User: What surface does this nanobody cover on the class IV aminotransferase from Ornithobacterium rhinotracheale?

Target: MINFNGNIIQSAEAQLDLSNDFFQNGLIITEKLLVASHKILFAEQHYFNLMAAMRMSRIEIPLSFTPEFFENQINQLLEEFVQENLGVRFDILYHKNKINFVVRAQEISQLYRFEDYAMDLYRESFVSNTFFDRINFLSPVDHILGIYCQENDFSDLLLQNDKKELARSLKGSIFVIKGTTISTPSIEDGAKSSVLRNKILDTAKKLPEFDEVQEGGVFPFAVTKADEAFVAIDGQGIVSLKGFKKTKFSNEYTQSIVNQLFGI

Starting nanobody: QLQLVESGGGLVQPGGSLRLSCEASGFTFSDLFAGWYRQAPGKQRELVAFINTEGGKLYADSVKGRFTISRDNAKNTVYLQMNSLRPEDTAIYYCAAFSLMPPRKGRYWGKGTPVTVSS

In silico complex, binder last:
Amino acid sequence: MINFNGNIIQSAEAQLDLSNDFFQNGLIITEKLLVASHKILFAEQHYFNLMAAMRMSRIEIPLSFTPEFFENQINQLLEEFVQENLGVRFDILYHKNKINFVVRAQEISQLYRFEDYAMDLYRESFVSNTFFDRINFLSPVDHILGIYCQENDFSDLLLQNDKKELARSLKGSIFVIKGTTISTPSIEDGAKSSVLRNKILDTAKKLPEFDEVQEGGVFPFAVTKADEAFVAIDGQGIVSLKGFKKTKFSNEYTQSIVNQLFGI
Amino acid sequence: QLQLVESGGGLVQPGGSLRLSCEASGFTFSDLFAGWYRQAPGKQRELVAFINTEGGKLYADSVKGRFTISRDNAKNTVYLQMNSLRPEDTAIYYCAAFSLMPPRKGRYWGKGTPVTVSS
Repeated sequence: MINFNGNIIQSAEAQLDLSNDFFQNGLIITEKLLVASHKILFAEQHYFNLMAAMRMSRIEIPLSFTPEFFENQINQLLEEFVQENLGVRFDILYHKNKINFVVRAQEISQLYRFEDYAMDLYRESFVSNTFFDRINFLSPVDHILGIYCQENDFSDLLLQNDKKELARSLKGSIFVIKGTTISTPSIEDGAKSSVLRNKILDTAKKLPEFDEVQEGGVFPFAVTKADEAFVAIDGQGIVSLKGFKKTKFSNEYTQSIVNQLFGI
Repeated sequence: QLQLVESGGGLVQPGGSLRLSCEASGFTFSDLFAGWYRQAPGKQRELVAFINTEGGKLYADSVKGRFTISRDNAKNTVYLQMNSLRPEDTAIYYCAAFSLMPPRKGRYWGKGTPVTVSS
């Protein structure tokens, strides 16, 4: 079941009157979020992140698109699920001044995992940080890199910018912990606009375990030097790496963040 | 930095009128969406009226035809004209401003102005 323009239907019943022009000139903006214990996490922040993306894309926001509307459209879909924990994807499809939206949800068994999460540094291209790269468009490049991951049995990839500093992972935001310092790439380095990323940073600043919270200037080698490393994946949760190359990681400090964010 | 200051609330008889004002400071007001919310005792805060940057307006069904939202960008002010007031309109009325662009993306609240409708 999906929510298509306010109607709860099966996905096979959804029909768009798409011209060939949509495939040339259409825009798809995606906001991914979590539901935990039947409750939308950070709903207002997700609403404003999506509205900002629409505004930055020169899409006029409909009058009906209030924070309450956003939550109601998600909650209508959640009524079709018995599961307490879900990943939600809210897509805006824009073409010729017409807006369609699609809300999808899927079960999440664990909001937090500590596992052998196979990653490698992608070296064949760089992430840029233009105005448009900050918009969560449906990305053909990310799709291609997803195929690359499948072919090489990677769970995710570390992506770098042209200064050879980390920008993000393919699936989310990379964080490293060394001593009492937590670090993540900055938006200027190419990190995604992500509510989960921002909530992790805010949480870390309040926890007594962390003396310093740093954004930017994270080199790939910092991952091999870290005590802990994790990826924050919008719409899926947080995954701590058990290892990377020859380095083994713990998850003690990451658990403190997860406990505050998810109550587990 | 962003501050929203409501005024114009008070005690009024059923059928009466009030005009609420909300002055914004610390933002470029023409870039803000704005709205009025209300919270009655023991109830959740609810949207009453909303106005976008282009002057488009949305009302809750319970106030449609009785309340009018407007804005004056030169005065950094949003208004709520409340006519034909009913006891059910008794609440604390909050101004909200919606900033859609970084770095101040979010919904911001005033401190509220009480409105009491009783005979």

Model: It covers a patch of helices and loops, where the target's nonpolar F48, M51, I61, L63 and P67 lie alongside acidic E44 and E68. The binder's CDR3 loop lies over F48, and CDR2 meets L63. Numbering is sequential along each chain. All structures and outcomes here are computed predictions, not measurements.

User: What does the replacement G56→K do to the binder?

Model: It comes out ahead of the start in the prediction. Glycine in CDR2 only grazes target L63, whereas lysine rests against it and forms a salt bridge with target E60. Both additions plausibly help. This candidate becomes the parent, the design that further replacements build on and are compared with.

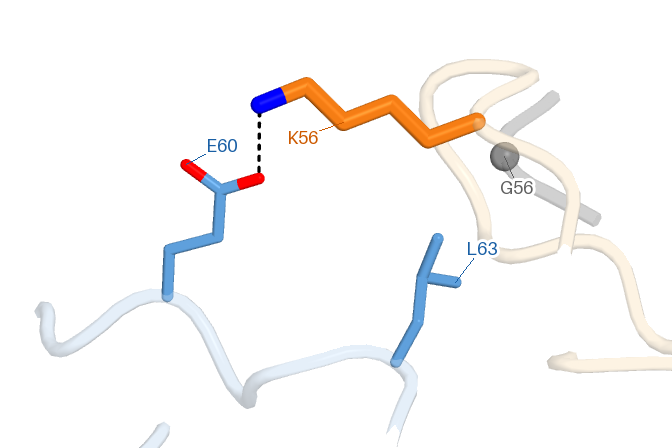
G56→K near target E60 and L63, with the old side chain gray, the new one orange and target residues blue. The close-ups each come from a single predicted structure, whose polar contacts are dashed; some don't hold up in repeat predictions, and the text doesn't count them.

User: And L100→G, in CDR3?

Model: That candidate falls far behind the parent. Leucine sits against target F48, M51 and R55; with glycine, the binder has no reliable predicted placement. Removing the side chain probably leaves this largely nonpolar patch unfilled.

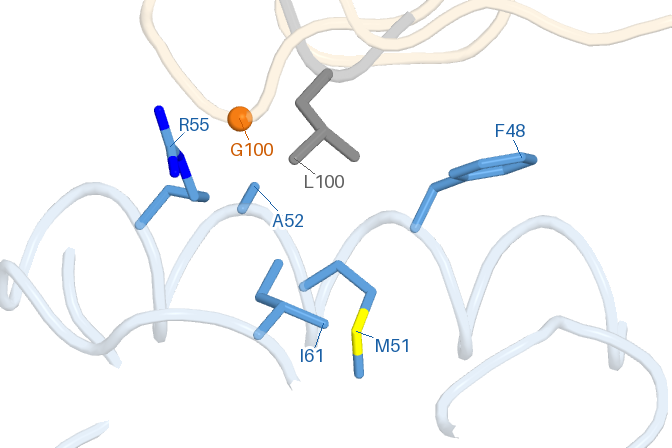
L100→G beside target F48, M51 and R55.

User: How does L58→F fare?

Model: It comes out behind. Both leucine and phenylalanine at this CDR2 position lean on target L63, so the contacts don't explain the loss. The rigid ring may fit less comfortably.

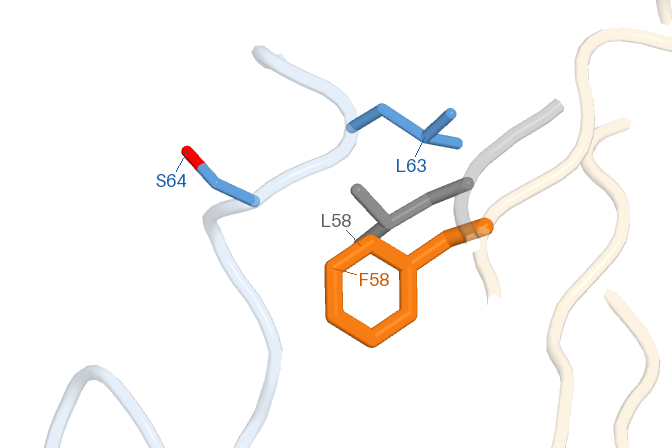
L58→F with target L63 and S64.

User: What about S99→L?

Model: It comes out level, so the parent keeps serine. Either residue at this CDR3 position just brushes target F48. Nearby, binder F98 gains contact with target Y47, and binder M101 with target R55 and M56, without a net predicted benefit.

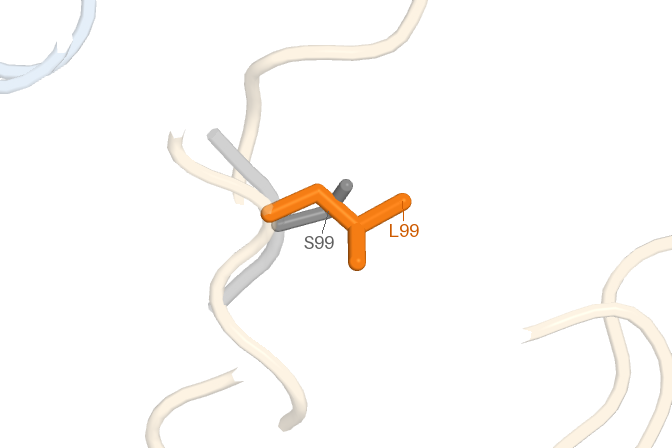
S99→L on the binder, with no target residue close enough to draw.

User: What happens with R107→I?

Model: The prediction puts it far behind. This CDR3 arginine forms salt bridges with target E44 and E68 while lying against E44, F48 and P67. Isoleucine yields no dependable arrangement of the complex, plausibly because it cannot pair with those acids.

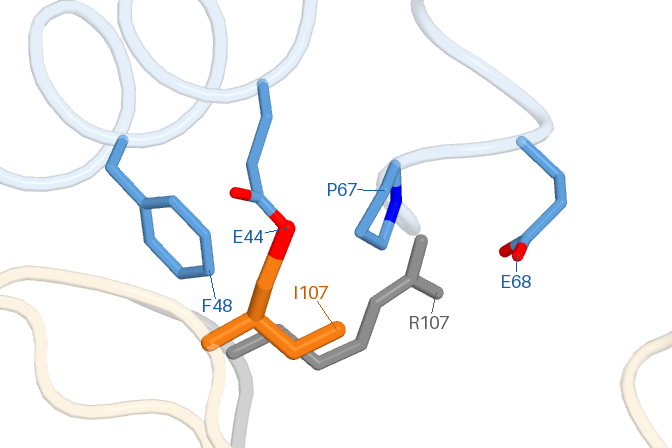
R107→I among target E44, F48, P67 and E68.

User: And L58→Y?

Model: Tyrosine comes out behind the parent. It only skims target L63, where leucine makes close contact, suggesting that an aromatic ring settles poorly here.

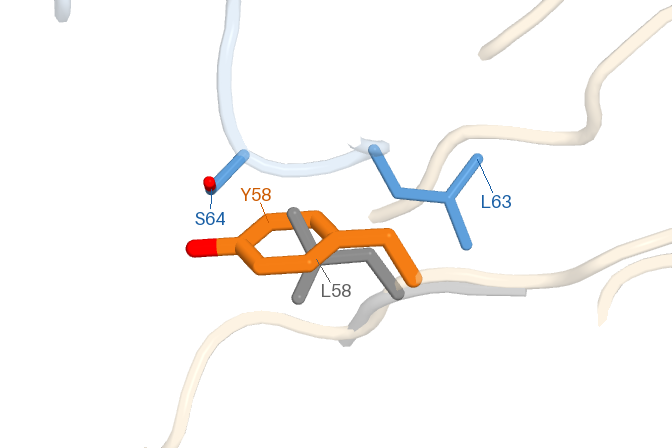
L58→Y next to target L63 and S64.

User: How does L100→K compare?

Model: It lands far behind. Leucine's contacts with target F48, M51 and R55 give way to an uncertain binding position. Lysine has length, but its positive charge probably suits neither the nonpolar surroundings nor the nearby arginine.

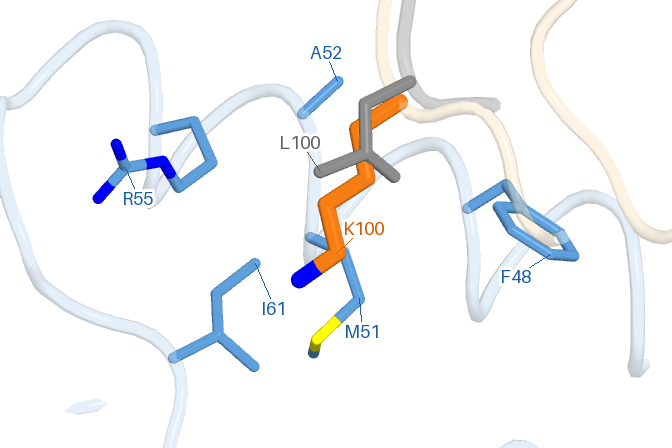
L100→K laid onto the parent's pose, near target F48, M51 and R55.

User: What does R107→H give?

Model: This candidate comes out far behind, with no trustworthy placement on the target. Histidine is shorter than arginine and mostly uncharged, so it is unlikely to sustain the bridges to target E44 and E68.

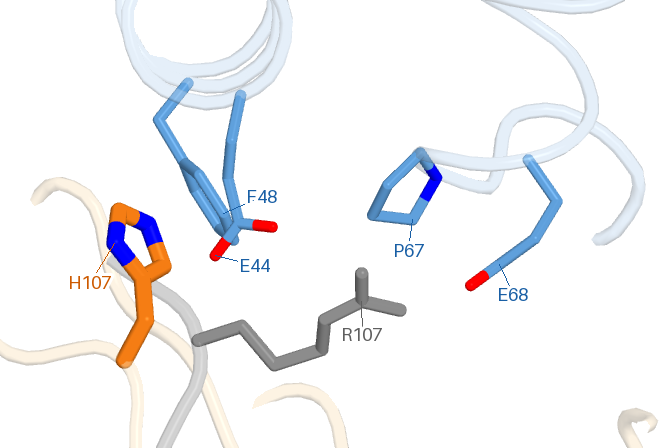
R107→H overlaid on the parent's pose, with target E44, F48, P67 and E68.

User: What about L58→V?

Model: Valine ends up far behind. Where leucine rests on target L63, the prediction now fails to position the binder convincingly. Valine's shorter reach and branching next to the backbone may matter, though that contact alone hardly explains so large a drop.

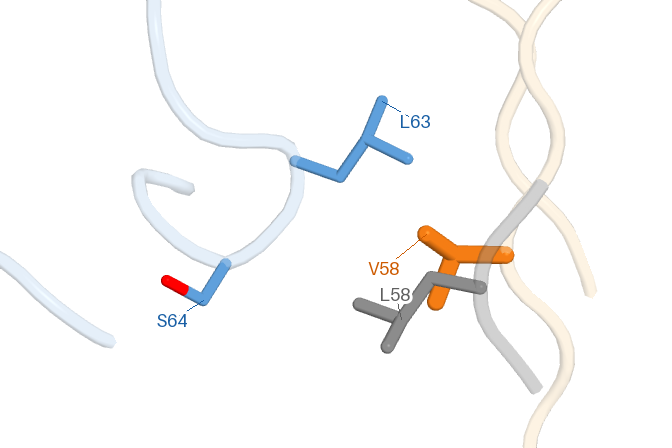
L58→V alongside target L63 and S64.

User: And its neighbor, with K57→T?

Model: It comes out about even and is not carried forward. Lysine and threonine both have only glancing contact with target L63, so there seems little to gain or lose.

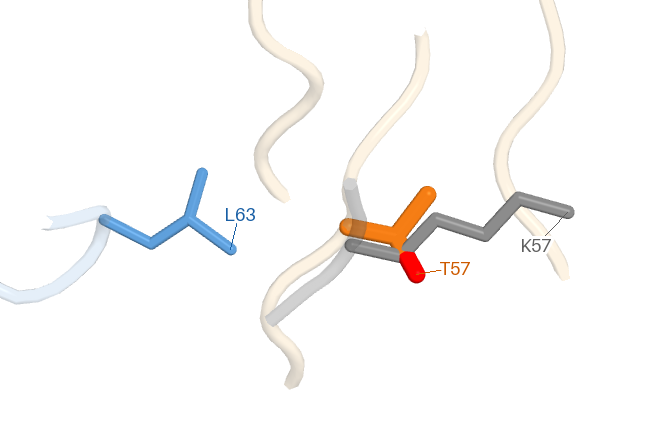
K57→T near target L63.

User: How does G106→Y do?

Model: It comes out far behind in the prediction. This CDR3 glycine scarcely meets target F48, yet tyrosine leaves the binder's placement unresolved. Direct contacts don't account for that; the loop may need glycine's small size or backbone freedom.

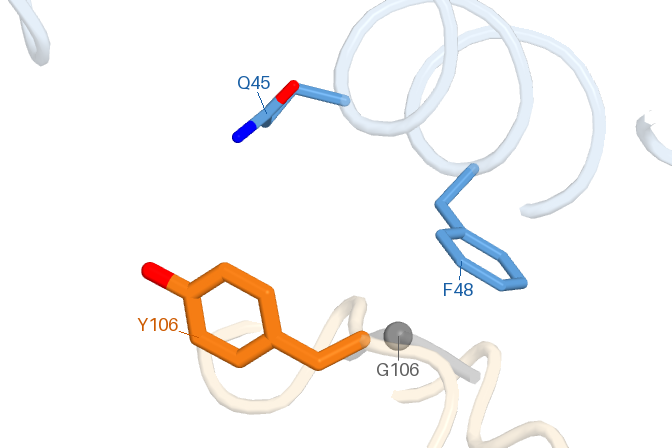
G106→Y beside target Q45 and F48.

User: What about K57→W?

Model: The candidate is level with the parent, which keeps lysine. Even tryptophan just grazes target L63, as lysine does, suggesting that this side chain lies mostly outside the interface.

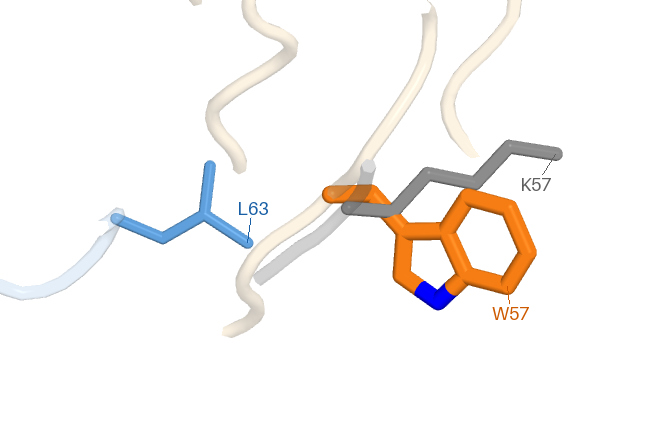
K57→W with target L63.

User: And L58→M?

Model: It comes out roughly level, and leucine stays. Methionine preserves the contact with target L63. Given the results for valine and the aromatics, this position appears to prefer a fairly long nonpolar side chain without a ring.

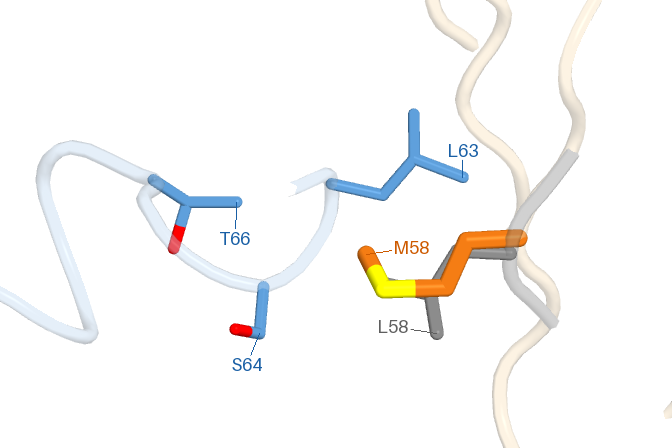
L58→M near target L63, S64 and T66.

User: Where does R107→V land?

Model: Far behind, and without a well-defined bound position. A small nonpolar side chain offers no counterpart to arginine's salt bridges with target E44 and E68, and probably covers less of F48 and P67.

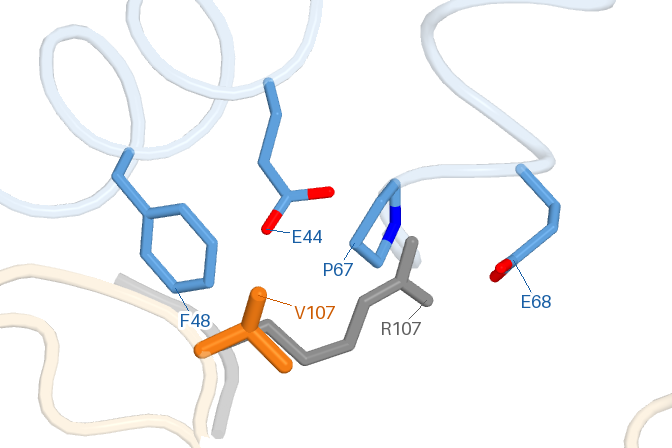
R107→V placed on the parent's pose, among target E44, F48, P67 and E68.

User: What does M101→D do?

Model: It comes out ahead. In the parent, this CDR3 methionine has no consistent partner on the target, while aspartate forms a salt bridge with target R55. That charge pairing is the likely source of the gain. The parent now carries G56→K + M101→D.

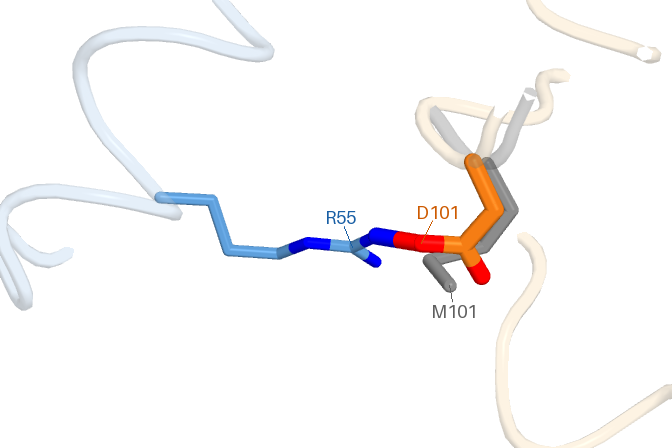
M101→D beside target R55.

User: How about L100→Y?

Model: The prediction places it ahead, and it joins the parent. Tyrosine retains leucine's contacts with target F48, M51 and R55, reaches Y47 and I61, and hydrogen-bonds to Y47. Binder F50 also gains contact with target T66. The ring presumably fills the patch more fully while its hydroxyl finds a polar partner.

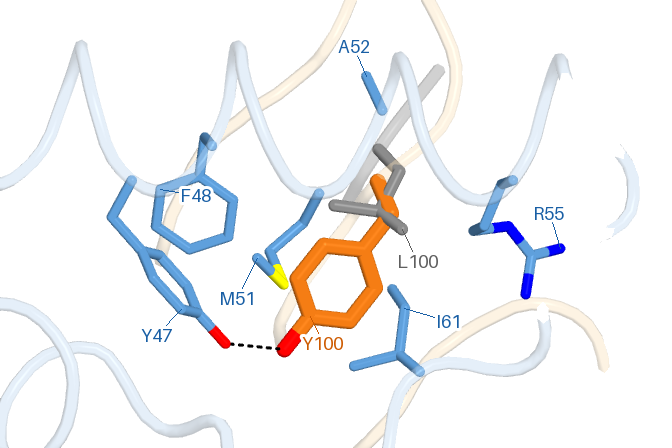
L100→Y among target Y47, F48, M51, R55 and I61.

User: And R107→I on this parent?

Model: It comes out far behind. Isoleucine is modelled against target E44 and F48, but arginine's contact with P67 and its salt bridges to E44 and E68 are gone. Nonpolar contact alone appears unable to stand in for the charge pairing.

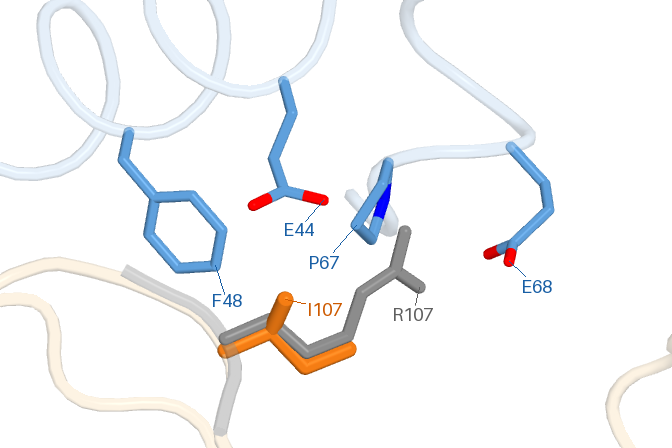
R107→I with target E44, F48, P67 and E68.

User: Which candidate ranks highest overall?

Model: The one carrying G56→K + L100→Y + M101→D. It comes out far ahead of the start, and its interface is predicted with moderate confidence.

Its sequence: QLQLVESGGGLVQPGGSLRLSCEASGFTFSDLFAGWYRQAPGKQRELVAFINTEGKKLYADSVKGRFTISRDNAKNTVYLQMNSLRPEDTAIYYCAAFSYDPPRKGRYWGKGTPVTVSS

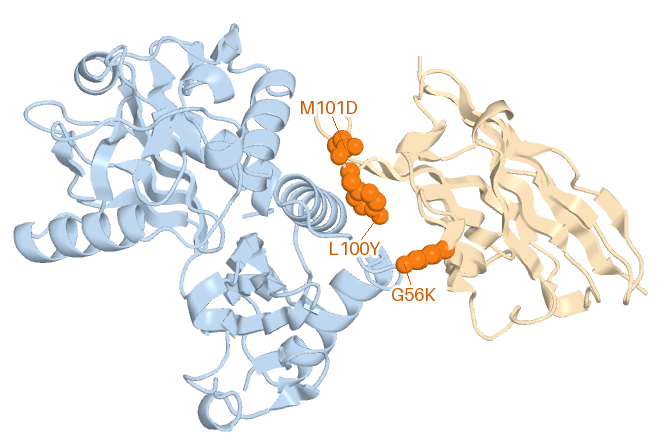
The whole final complex, with the target pale blue, the binder pale orange and side chains that differ from the start as orange spheres.

User: So what does this target want from a binder?

Model: The predictions favor nonpolar coverage around target F48, flanked by matched charges. In the binder's CDR3, that means a large uncharged side chain at 100, with tyrosine the best of those tried, aspartate at 101 facing target R55, and arginine at 107 spanning target E44 and E68. In CDR2, they favor lysine at 56 opposite target E60, and leucine or methionine at 58 against target L63.

Binder F98 and K105 also cover target F48, and framework Y37 hydrogen-bonds to target E68, though no replacement tests their importance. Binder E54 sits close to the like-charged target E60, a possible liability that is also untested.

Binder positions 57 and 99 tolerate the replacements tried without benefiting. The predictions argue against glycine or lysine at 100, tyrosine in place of glycine at 106, valine or aromatic rings at 58, and giving up arginine at 107.